Reading an antibody interface with a CENP-V/GFA domain protein

The target is a CENP-V/GFA domain-containing protein from Ascomycota, and the sequence used may cover just one domain: MAKGSCMCGQIGYEYTGEPATTALCHCTDCQKWTGAAYTSNVVVPRTSFKVTKGSPKDYDAVGASGKINKHWFCGTCGSSLYTELEIMPDVTCVKSGGLDGGAANHDIKVEVG

The binder is an antibody Fv with these starting chains: VH: QVQLQESGPGLVKPSETLSLTCTVSGFSVSGNDLHWVRQAPGKGLEWLGVIRSSGRTTYNTPFTSRLTISVDTSKNQFSLKLSSVTAADTAVYYCARELDFYLDHWGQGTLVTVSS VL: EIVLTQSPDFQSVTPKEKVTITCRASQSVLSLVHWYQQKPDQSPKLLIKHAKELASGIPSRFSGSGSGTDFTLTINSLEAEDAATYYCQQSLYSLKTFGQGTKLEIK

Here is the predicted structure of the unmutated complex.
Amino acid sequence: MAKGSCMCGQIGYEYTGEPATTALCHCTDCQKWTGAAYTSNVVVPRTSFKVTKGSPKDYDAVGASGKINKHWFCGTCGSSLYTELEIMPDVTCVKSGGLDGGAANHDIKVEVG
Amino acid sequence: QVQLQESGPGLVKPSETLSLTCTVSGFSVSGNDLHWVRQAPGKGLEWLGVIRSSGRTTYNTPFTSRLTISVDTSKNQFSLKLSSVTAADTAVYYCARELDFYLDHWGQGTLVTVSS
Amino acid sequence: EIVLTQSPDFQSVTPKEKVTITCRASQSVLSLVHWYQQKPDQSPKLLIKHAKELASGIPSRFSGSGSGTDFTLTINSLEAEDAATYYCQQSLYSLKTFGQGTKLEIK
């Protein structure tokens, strides 16, 4: 069981079990969305993830192929929370910086972007 | 009309540097992820490396000390340099574009032979 | 390094038969496996993307399945033009890898 939240605390979420993988993403969309050089991600089965408090807002980024990457964030404080990629429909990509204990608690197994 | 075309010398002497250029059309080298893959005669595909739209490079482990991939945006080209070549580097070299994690377009390939 | 092991290495097949090629990854690659077809003296051509999705212009007799570590390419009614070498490729990990290839010949 791992839990996370946005900066203002209005959105809470959790996932159960072990991540399928952990990844850094260097793509320019991740850079634009977060203002960081890359995103750190915990990739979990979509059935293992749920929002437990509040209602995040979404934004659909359209890739060159027309595939959607849905970005979920807090509408109040702007925290980036998780993404849902059309090309990987069985997983949720949780931005590890929002997890309790922070991003440093997750060994990176892959890098993309 | 996305197209990639490899060019460069077909013969390189041992210990020298293999240098290839991929000229692209139908898209810009800036903003795209660009790969090199090779295939020794009668053998399978071997991934060499990628240059990302950010300029970040990743090279396959055996090549990290010898391989350089770079981009020339003014010419809409990207290139491969492989130093200290041996006969084991004889192969057909392909350039390819990545889209959504897969290689959607490939060049026709160019054979490079390493021989005295 | 993620090793992709294809099976079989080689198969001689009668036209109109069903052909199944497998690709097994040494650890999970999620759904990020792609299949390429390479005919003699040609460059590889994308066939299946993301394990299951047919690439543009590819005949519907081709299909893909699998996730995690086990992936399958199926040709439901083999045609003579399908004689080629087929490669799986994983793209989840930073170091991309290809399977060793499966060569199909027509009897």

Numbering is sequential along each chain shown. The prefixes H: and L: mark the antibody's heavy and light chains, and unprefixed residue numbers belong to the target.

The site combines strand residues (Ala20, Thr21, Lys67, Val91, Val110, Glu111, Val112) with loop residues (His26, Ala64, Ser65, Ile87, Met88, Pro89, Lys109, Gly113). It offers hydrophobic surfaces, charges of both signs and backbone groups for hydrogen bonding.

All structures and mutational effects described here are computed, not measured. Each mutant is made from, and compared with, the best design so far, called the template.

1. H:Arg52Tyr, in CDR-H2, scores above the starting design and becomes the template. Both side chains rest against Gly113, but nearby H:Arg56 gains packing with Glu111, and H:Asp100 with Ile87. Replacing a flexible cation with a flat ring may help the surrounding loops settle against the target.

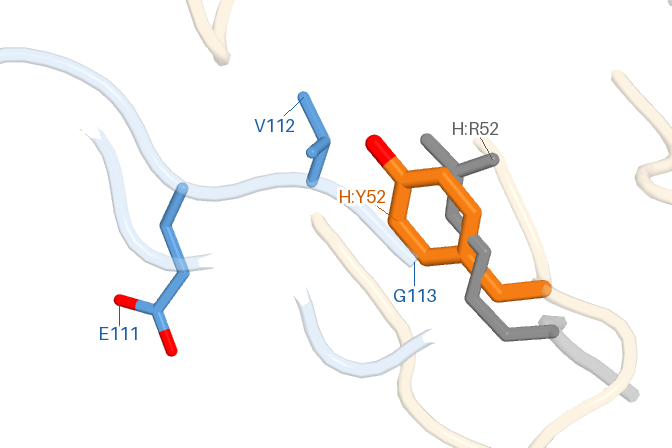
H:Arg52Tyr, with the old side chain in gray, the new one in orange, and target residues Glu111, Val112 and Gly113 in blue. In every panel, a dashed line is a polar contact in that particular model; the discussion ignores those that don't recur across predictions.

2. L:Ser31Asn, in CDR-L1, is expected to enhance affinity and is carried forward. Serine only grazes Ile87, whereas asparagine hydrogen-bonds to its backbone. The longer amide side chain probably spans a gap that the hydroxyl cannot.

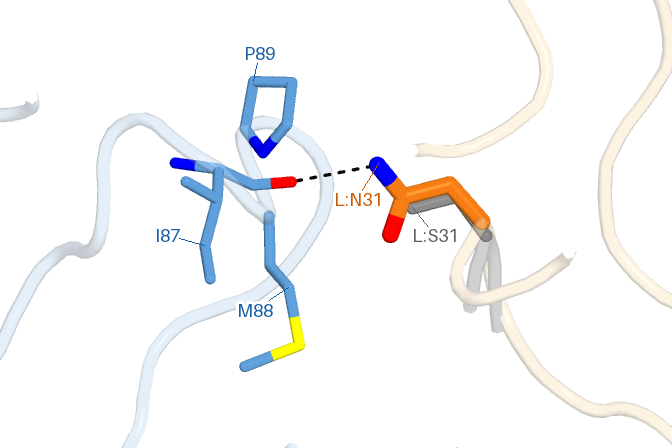
L:Ser31Asn beside target Ile87, Met88 and Pro89.

3. With H:Leu99Asp, in CDR-H3, the modelled interface deteriorates sharply, so leucine stays. Leucine lies against Ser65, which aspartate scarcely reaches. The likely cost is lost packing, together with a charge that sheds water without finding a partner.

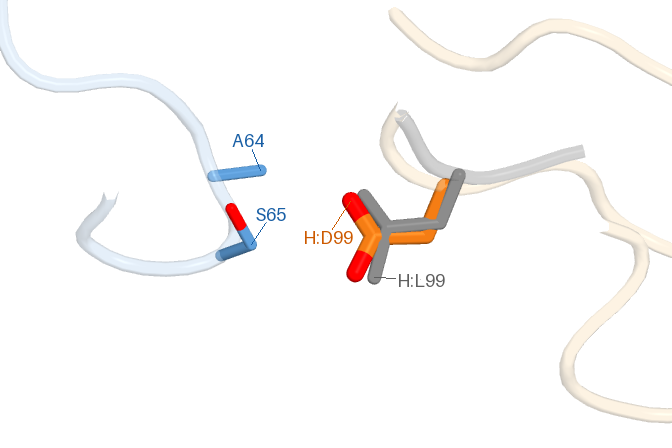
H:Leu99Asp with target Ala64 and Ser65.

4. H:Asp100Tyr, in CDR-H3, scores far below the template and is dropped. Aspartate hydrogen-bonds to Ser65 and sits against Ile87. The mutant cannot be placed reliably on the target, so its contacts are unknown, but a bulky ring may be unable to reproduce that short polar link.

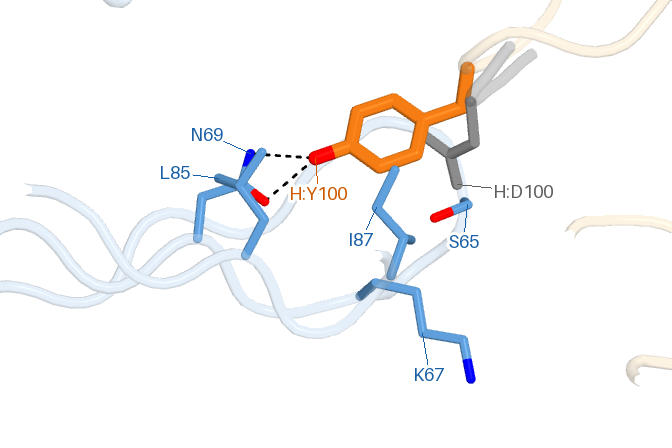
H:Asp100Tyr among target residues including Ser65, Lys67 and Ile87.

5. H:Ser54Asp, in CDR-H2, is predicted to be very damaging and is not kept. Serine hydrogen-bonds to the backbone of Gly113, while the mutant yields no dependable bound structure. Aspartate normally cannot donate a side-chain hydrogen bond, and its charge may be unwelcome near Gly113, where the modelled target chain ends.

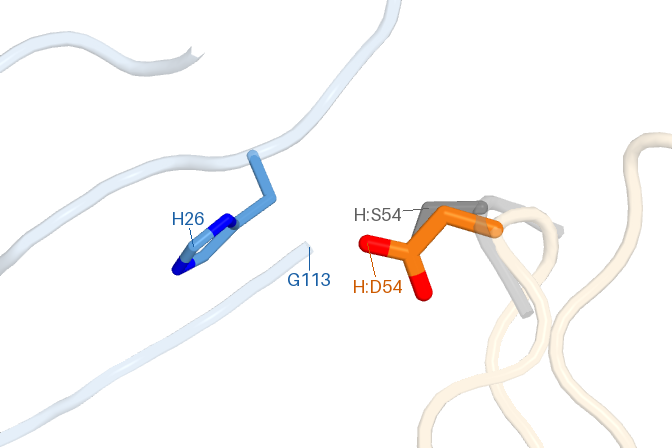
H:Ser54Asp near target His26 and Gly113.

6. L:Ser94Leu, in CDR-L3, underperforms in silico, leaving the template unchanged. Serine's hydrogen bond to the Glu111 backbone gives way to simple packing against that residue. H:Leu99 gains contact with Ala64, and L:Leu92 with Val110, but these apparently do not repay the lost bond.

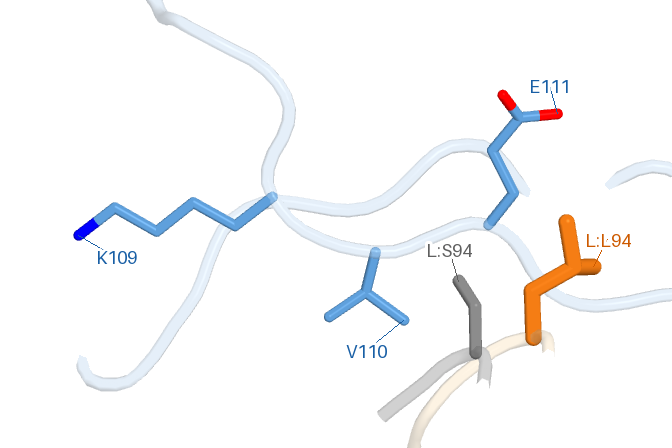
L:Ser94Leu alongside target Lys109, Val110 and Glu111.

7. L:Leu30Asp, in CDR-L1, is expected to reduce affinity greatly and is discarded. Leucine lightly brushes Ala20, Val43, Met88 and Val91, and the mutant's placement is too uncertain to interpret. These neighbours are all nonpolar, so a carboxylate probably finds nothing to replace its water. Even a lightly contacting position can restrict the choice of side chain.

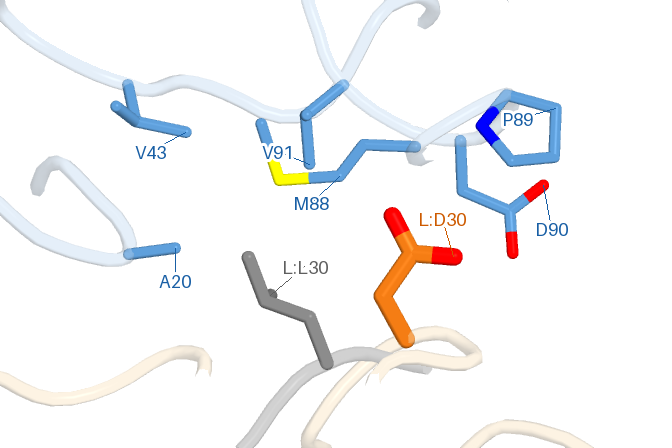
L:Leu30Asp with target residues including Ala20, Val43, Met88 and Val91.

8. With L:Tyr93Trp, in CDR-L3, the modelled interface improves, and this mutant becomes the template. Tyrosine leans on Val110, and tryptophan keeps that contact while reaching Thr21 and Lys109. Its broader ring system plausibly covers more of the surface, including the nonpolar parts of threonine and lysine.

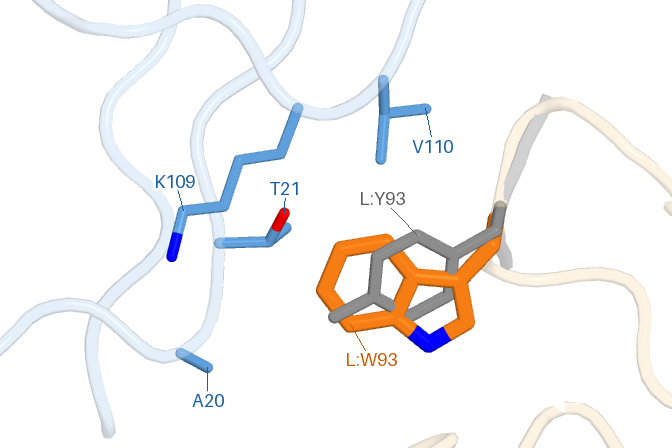
L:Tyr93Trp beside target Ala20, Thr21, Lys109 and Val110.

9. L:Leu30Phe scores far below the template, which keeps its leucine. Leucine now rests on Val91, and phenylalanine adds Ala20 and Asp90. However, L:Trp93 exchanges Lys109 for Val43 and Met88, while Glu111 loses its packing with H:Arg56 and its backbone bond to L:Ser94. The ring seems to gain local contact by displacing the rest of the interface.

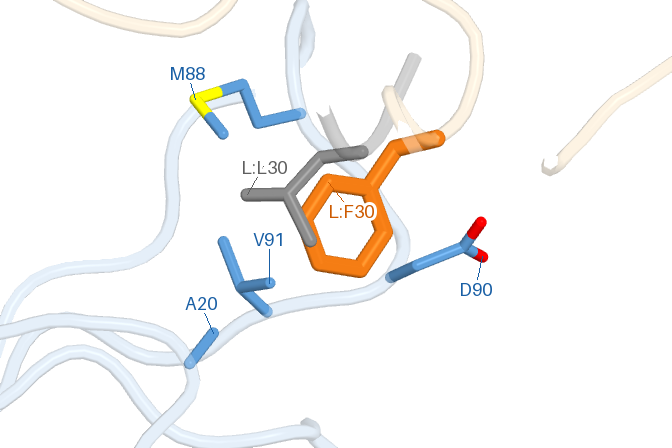
L:Leu30Phe with target Ala20, Met88, Asp90 and Val91.

10. L:Leu92His, in CDR-L3, is predicted to be damaging and is set aside. Leucine makes only glancing contact with Thr21 and Val110. Histidine presses against Thr21, and L:Trp93 loses its own contact there, suggesting that the neighbours compete for the same surface.

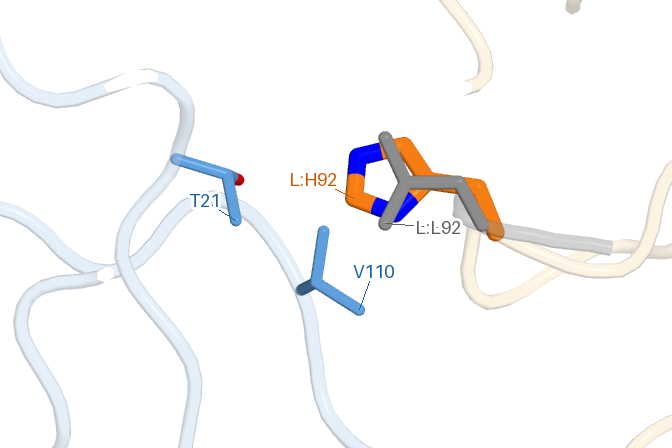
L:Leu92His near target Thr21 and Val110.

11. H:Asp100Asn underperforms severely in silico, so aspartate remains. The template's contacts with Ser65 and Ile87 cannot be traced in the mutant, whose bound arrangement is uncertain. Since the nearly same-sized amide fares badly, as tyrosine does, the carboxylate itself probably matters. Attraction to nearby Lys67 is possible, though no salt bridge between them is modelled.

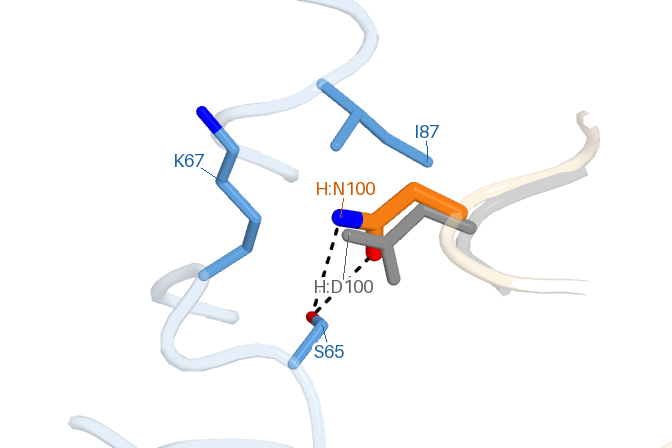
H:Asp100Asn with target Ser65, Lys67 and Ile87.

12. H:Arg56Thr, in CDR-H2, is expected to reduce affinity sharply and is not adopted. Arginine lies along His26 and Glu111, forms a salt bridge with Glu111 and hydrogen-bonds to the Gly113 backbone. Threonine retains only the His26 contact. Elsewhere, H:Ser54 switches its bond from Gly113 to His26, H:Tyr52 bonds to the Glu111 backbone, H:Asp33 meets Gly113, and L:Trp93 leaves Thr21. This rearrangement apparently cannot replace arginine's reach and charge.

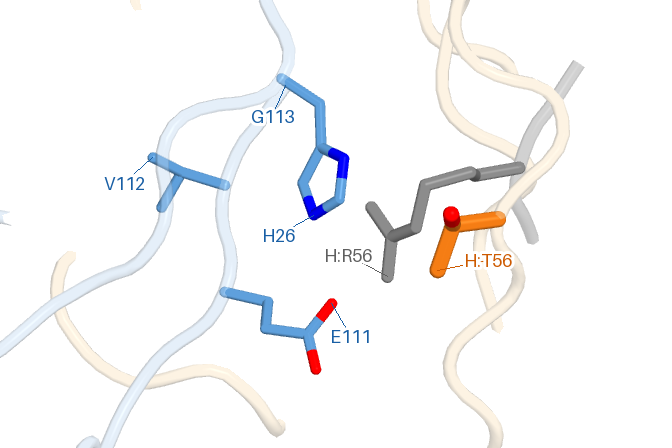
H:Arg56Thr beside target His26, Glu111, Val112 and Gly113.

13. With L:Leu30Trp, the modelled interface deteriorates greatly, and leucine is again retained. Tryptophan extends the Val91 contact to Ala20 and Met88, and H:Phe101 also reaches Met88. Yet, as with phenylalanine, H:Arg56 loses packing with Glu111 and L:Trp93 with Lys109. The repeated pattern suggests that aromatic rings are too bulky here.

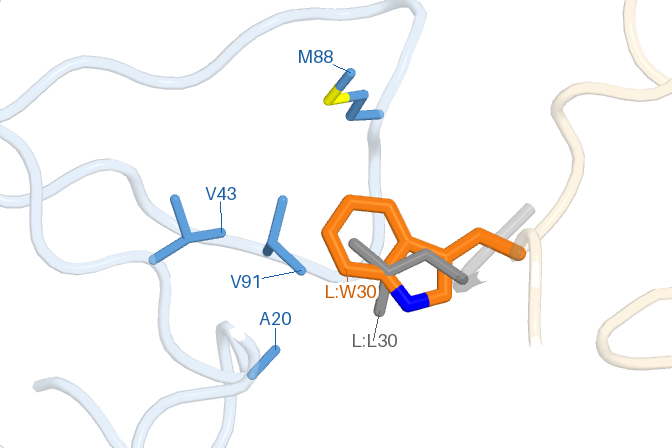
L:Leu30Trp among target Ala20, Val43, Met88 and Val91.

14. H:Tyr52Arg, which restores the starting residue, scores below the template and is dropped. Tyrosine now contacts both Val112 and Gly113, whereas arginine meets only Gly113. The preference seen in the first mutant therefore persists after the light-chain mutations.

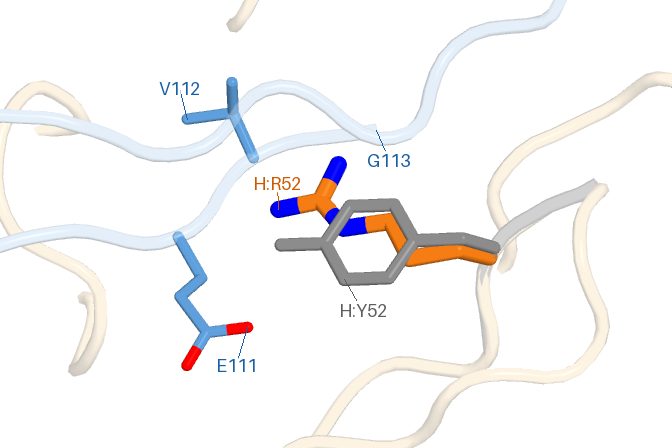
H:Tyr52Arg with target Glu111, Val112 and Gly113.

15. L:Ser94Val is predicted to be highly damaging, so serine stays. Valine touches Val110 and Glu111 but gives up the backbone hydrogen bond. H:Ser54 also loses its bond to Gly113, H:Arg56 its packing with Glu111, and L:Trp93 its contact with Thr21. Together with the leucine mutant, this points to a need for a small hydrogen-bonding side chain.

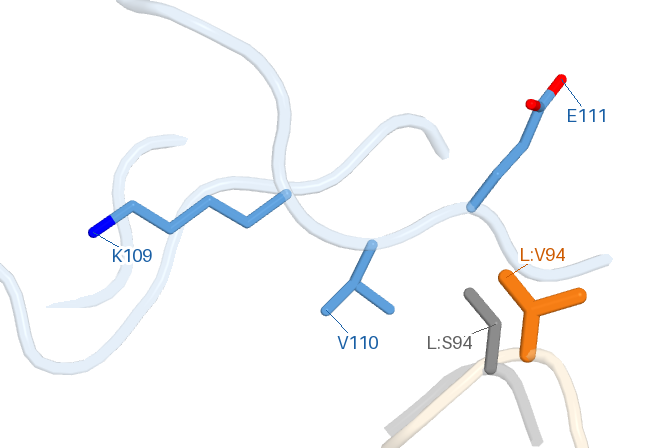
L:Ser94Val alongside target Lys109, Val110 and Glu111.

16. H:Tyr52Phe underperforms by a wide margin in silico and is not kept. Without the hydroxyl, the ring holds Gly113 but loses Val112, while packing lapses between H:Arg56 and Glu111 and between L:Trp93 and Lys109. A polar tip, which tyrosine and arginine share, may suit this position. However, the template shows no hydrogen bond from that hydroxyl to the target, so the contacts do not fully explain the size of the drop.

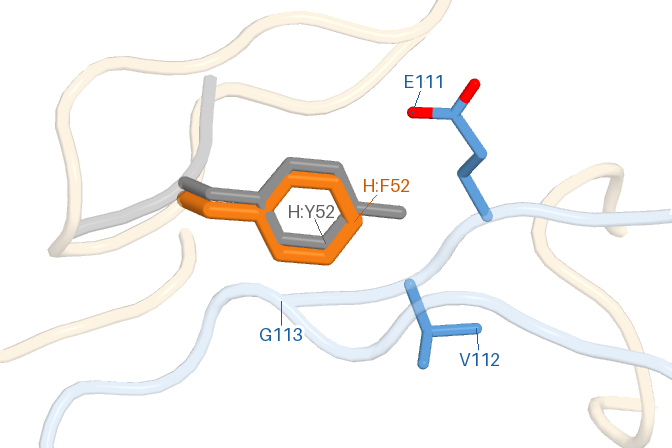
H:Tyr52Phe near target Glu111, Val112 and Gly113.

The best design is mutant 8, which combines H:Arg52Tyr, L:Ser31Asn and L:Tyr93Trp. It scores far above the start, and its interface is predicted with confidence. Its sequences are: VH: QVQLQESGPGLVKPSETLSLTCTVSGFSVSGNDLHWVRQAPGKGLEWLGVIYSSGRTTYNTPFTSRLTISVDTSKNQFSLKLSSVTAADTAVYYCARELDFYLDHWGQGTLVTVSS VL: EIVLTQSPDFQSVTPKEKVTITCRASQSVLNLVHWYQQKPDQSPKLLIKHAKELASGIPSRFSGSGSGTDFTLTINSLEAEDAATYYCQQSLWSLKTFGQGTKLEIK

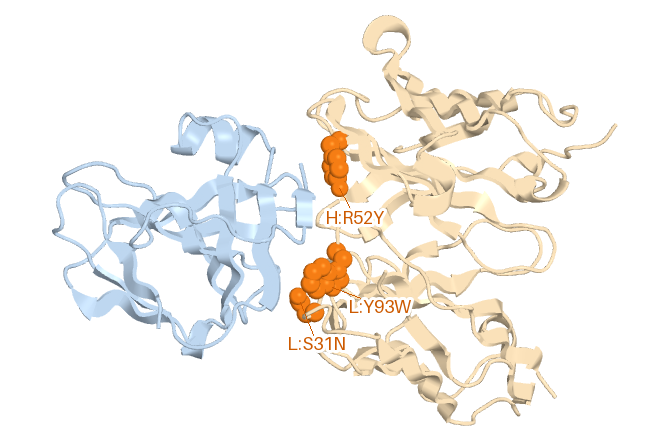
The whole final complex, with the target in pale blue, the binder in pale orange and the side chains that differ from the start as orange spheres.

Against this target, the predictions favor precisely placed polar groups. H:Arg56 supplies a long cation for Glu111, H:Asp100 a carboxylate for Ser65, and H:Ser54, L:Asn31 and L:Ser94 compact, neutral partners for the target backbone. Around them, the models prefer tyrosine at H:52, tryptophan at L:93 and leucine at H:99, L:30 and L:92. H:Phe101 and L:His50 against Ile87, L:Leu32 against Met88, and the salt bridge from L:Glu53 to Lys67 complete the interface, although no mutant tests them.

The predictions disfavor new negative charges at H:54, H:99 or L:30, aromatic bulk at L:30, histidine at L:92 and hydrophobic replacements at L:94. They also penalize replacing H:Arg56 with a short, neutral residue, and even the conservative removal of the H:Asp100 charge or the H:Tyr52 hydroxyl. Added contact appears to help when it leaves the existing hydrogen bonds and neighbouring packing intact.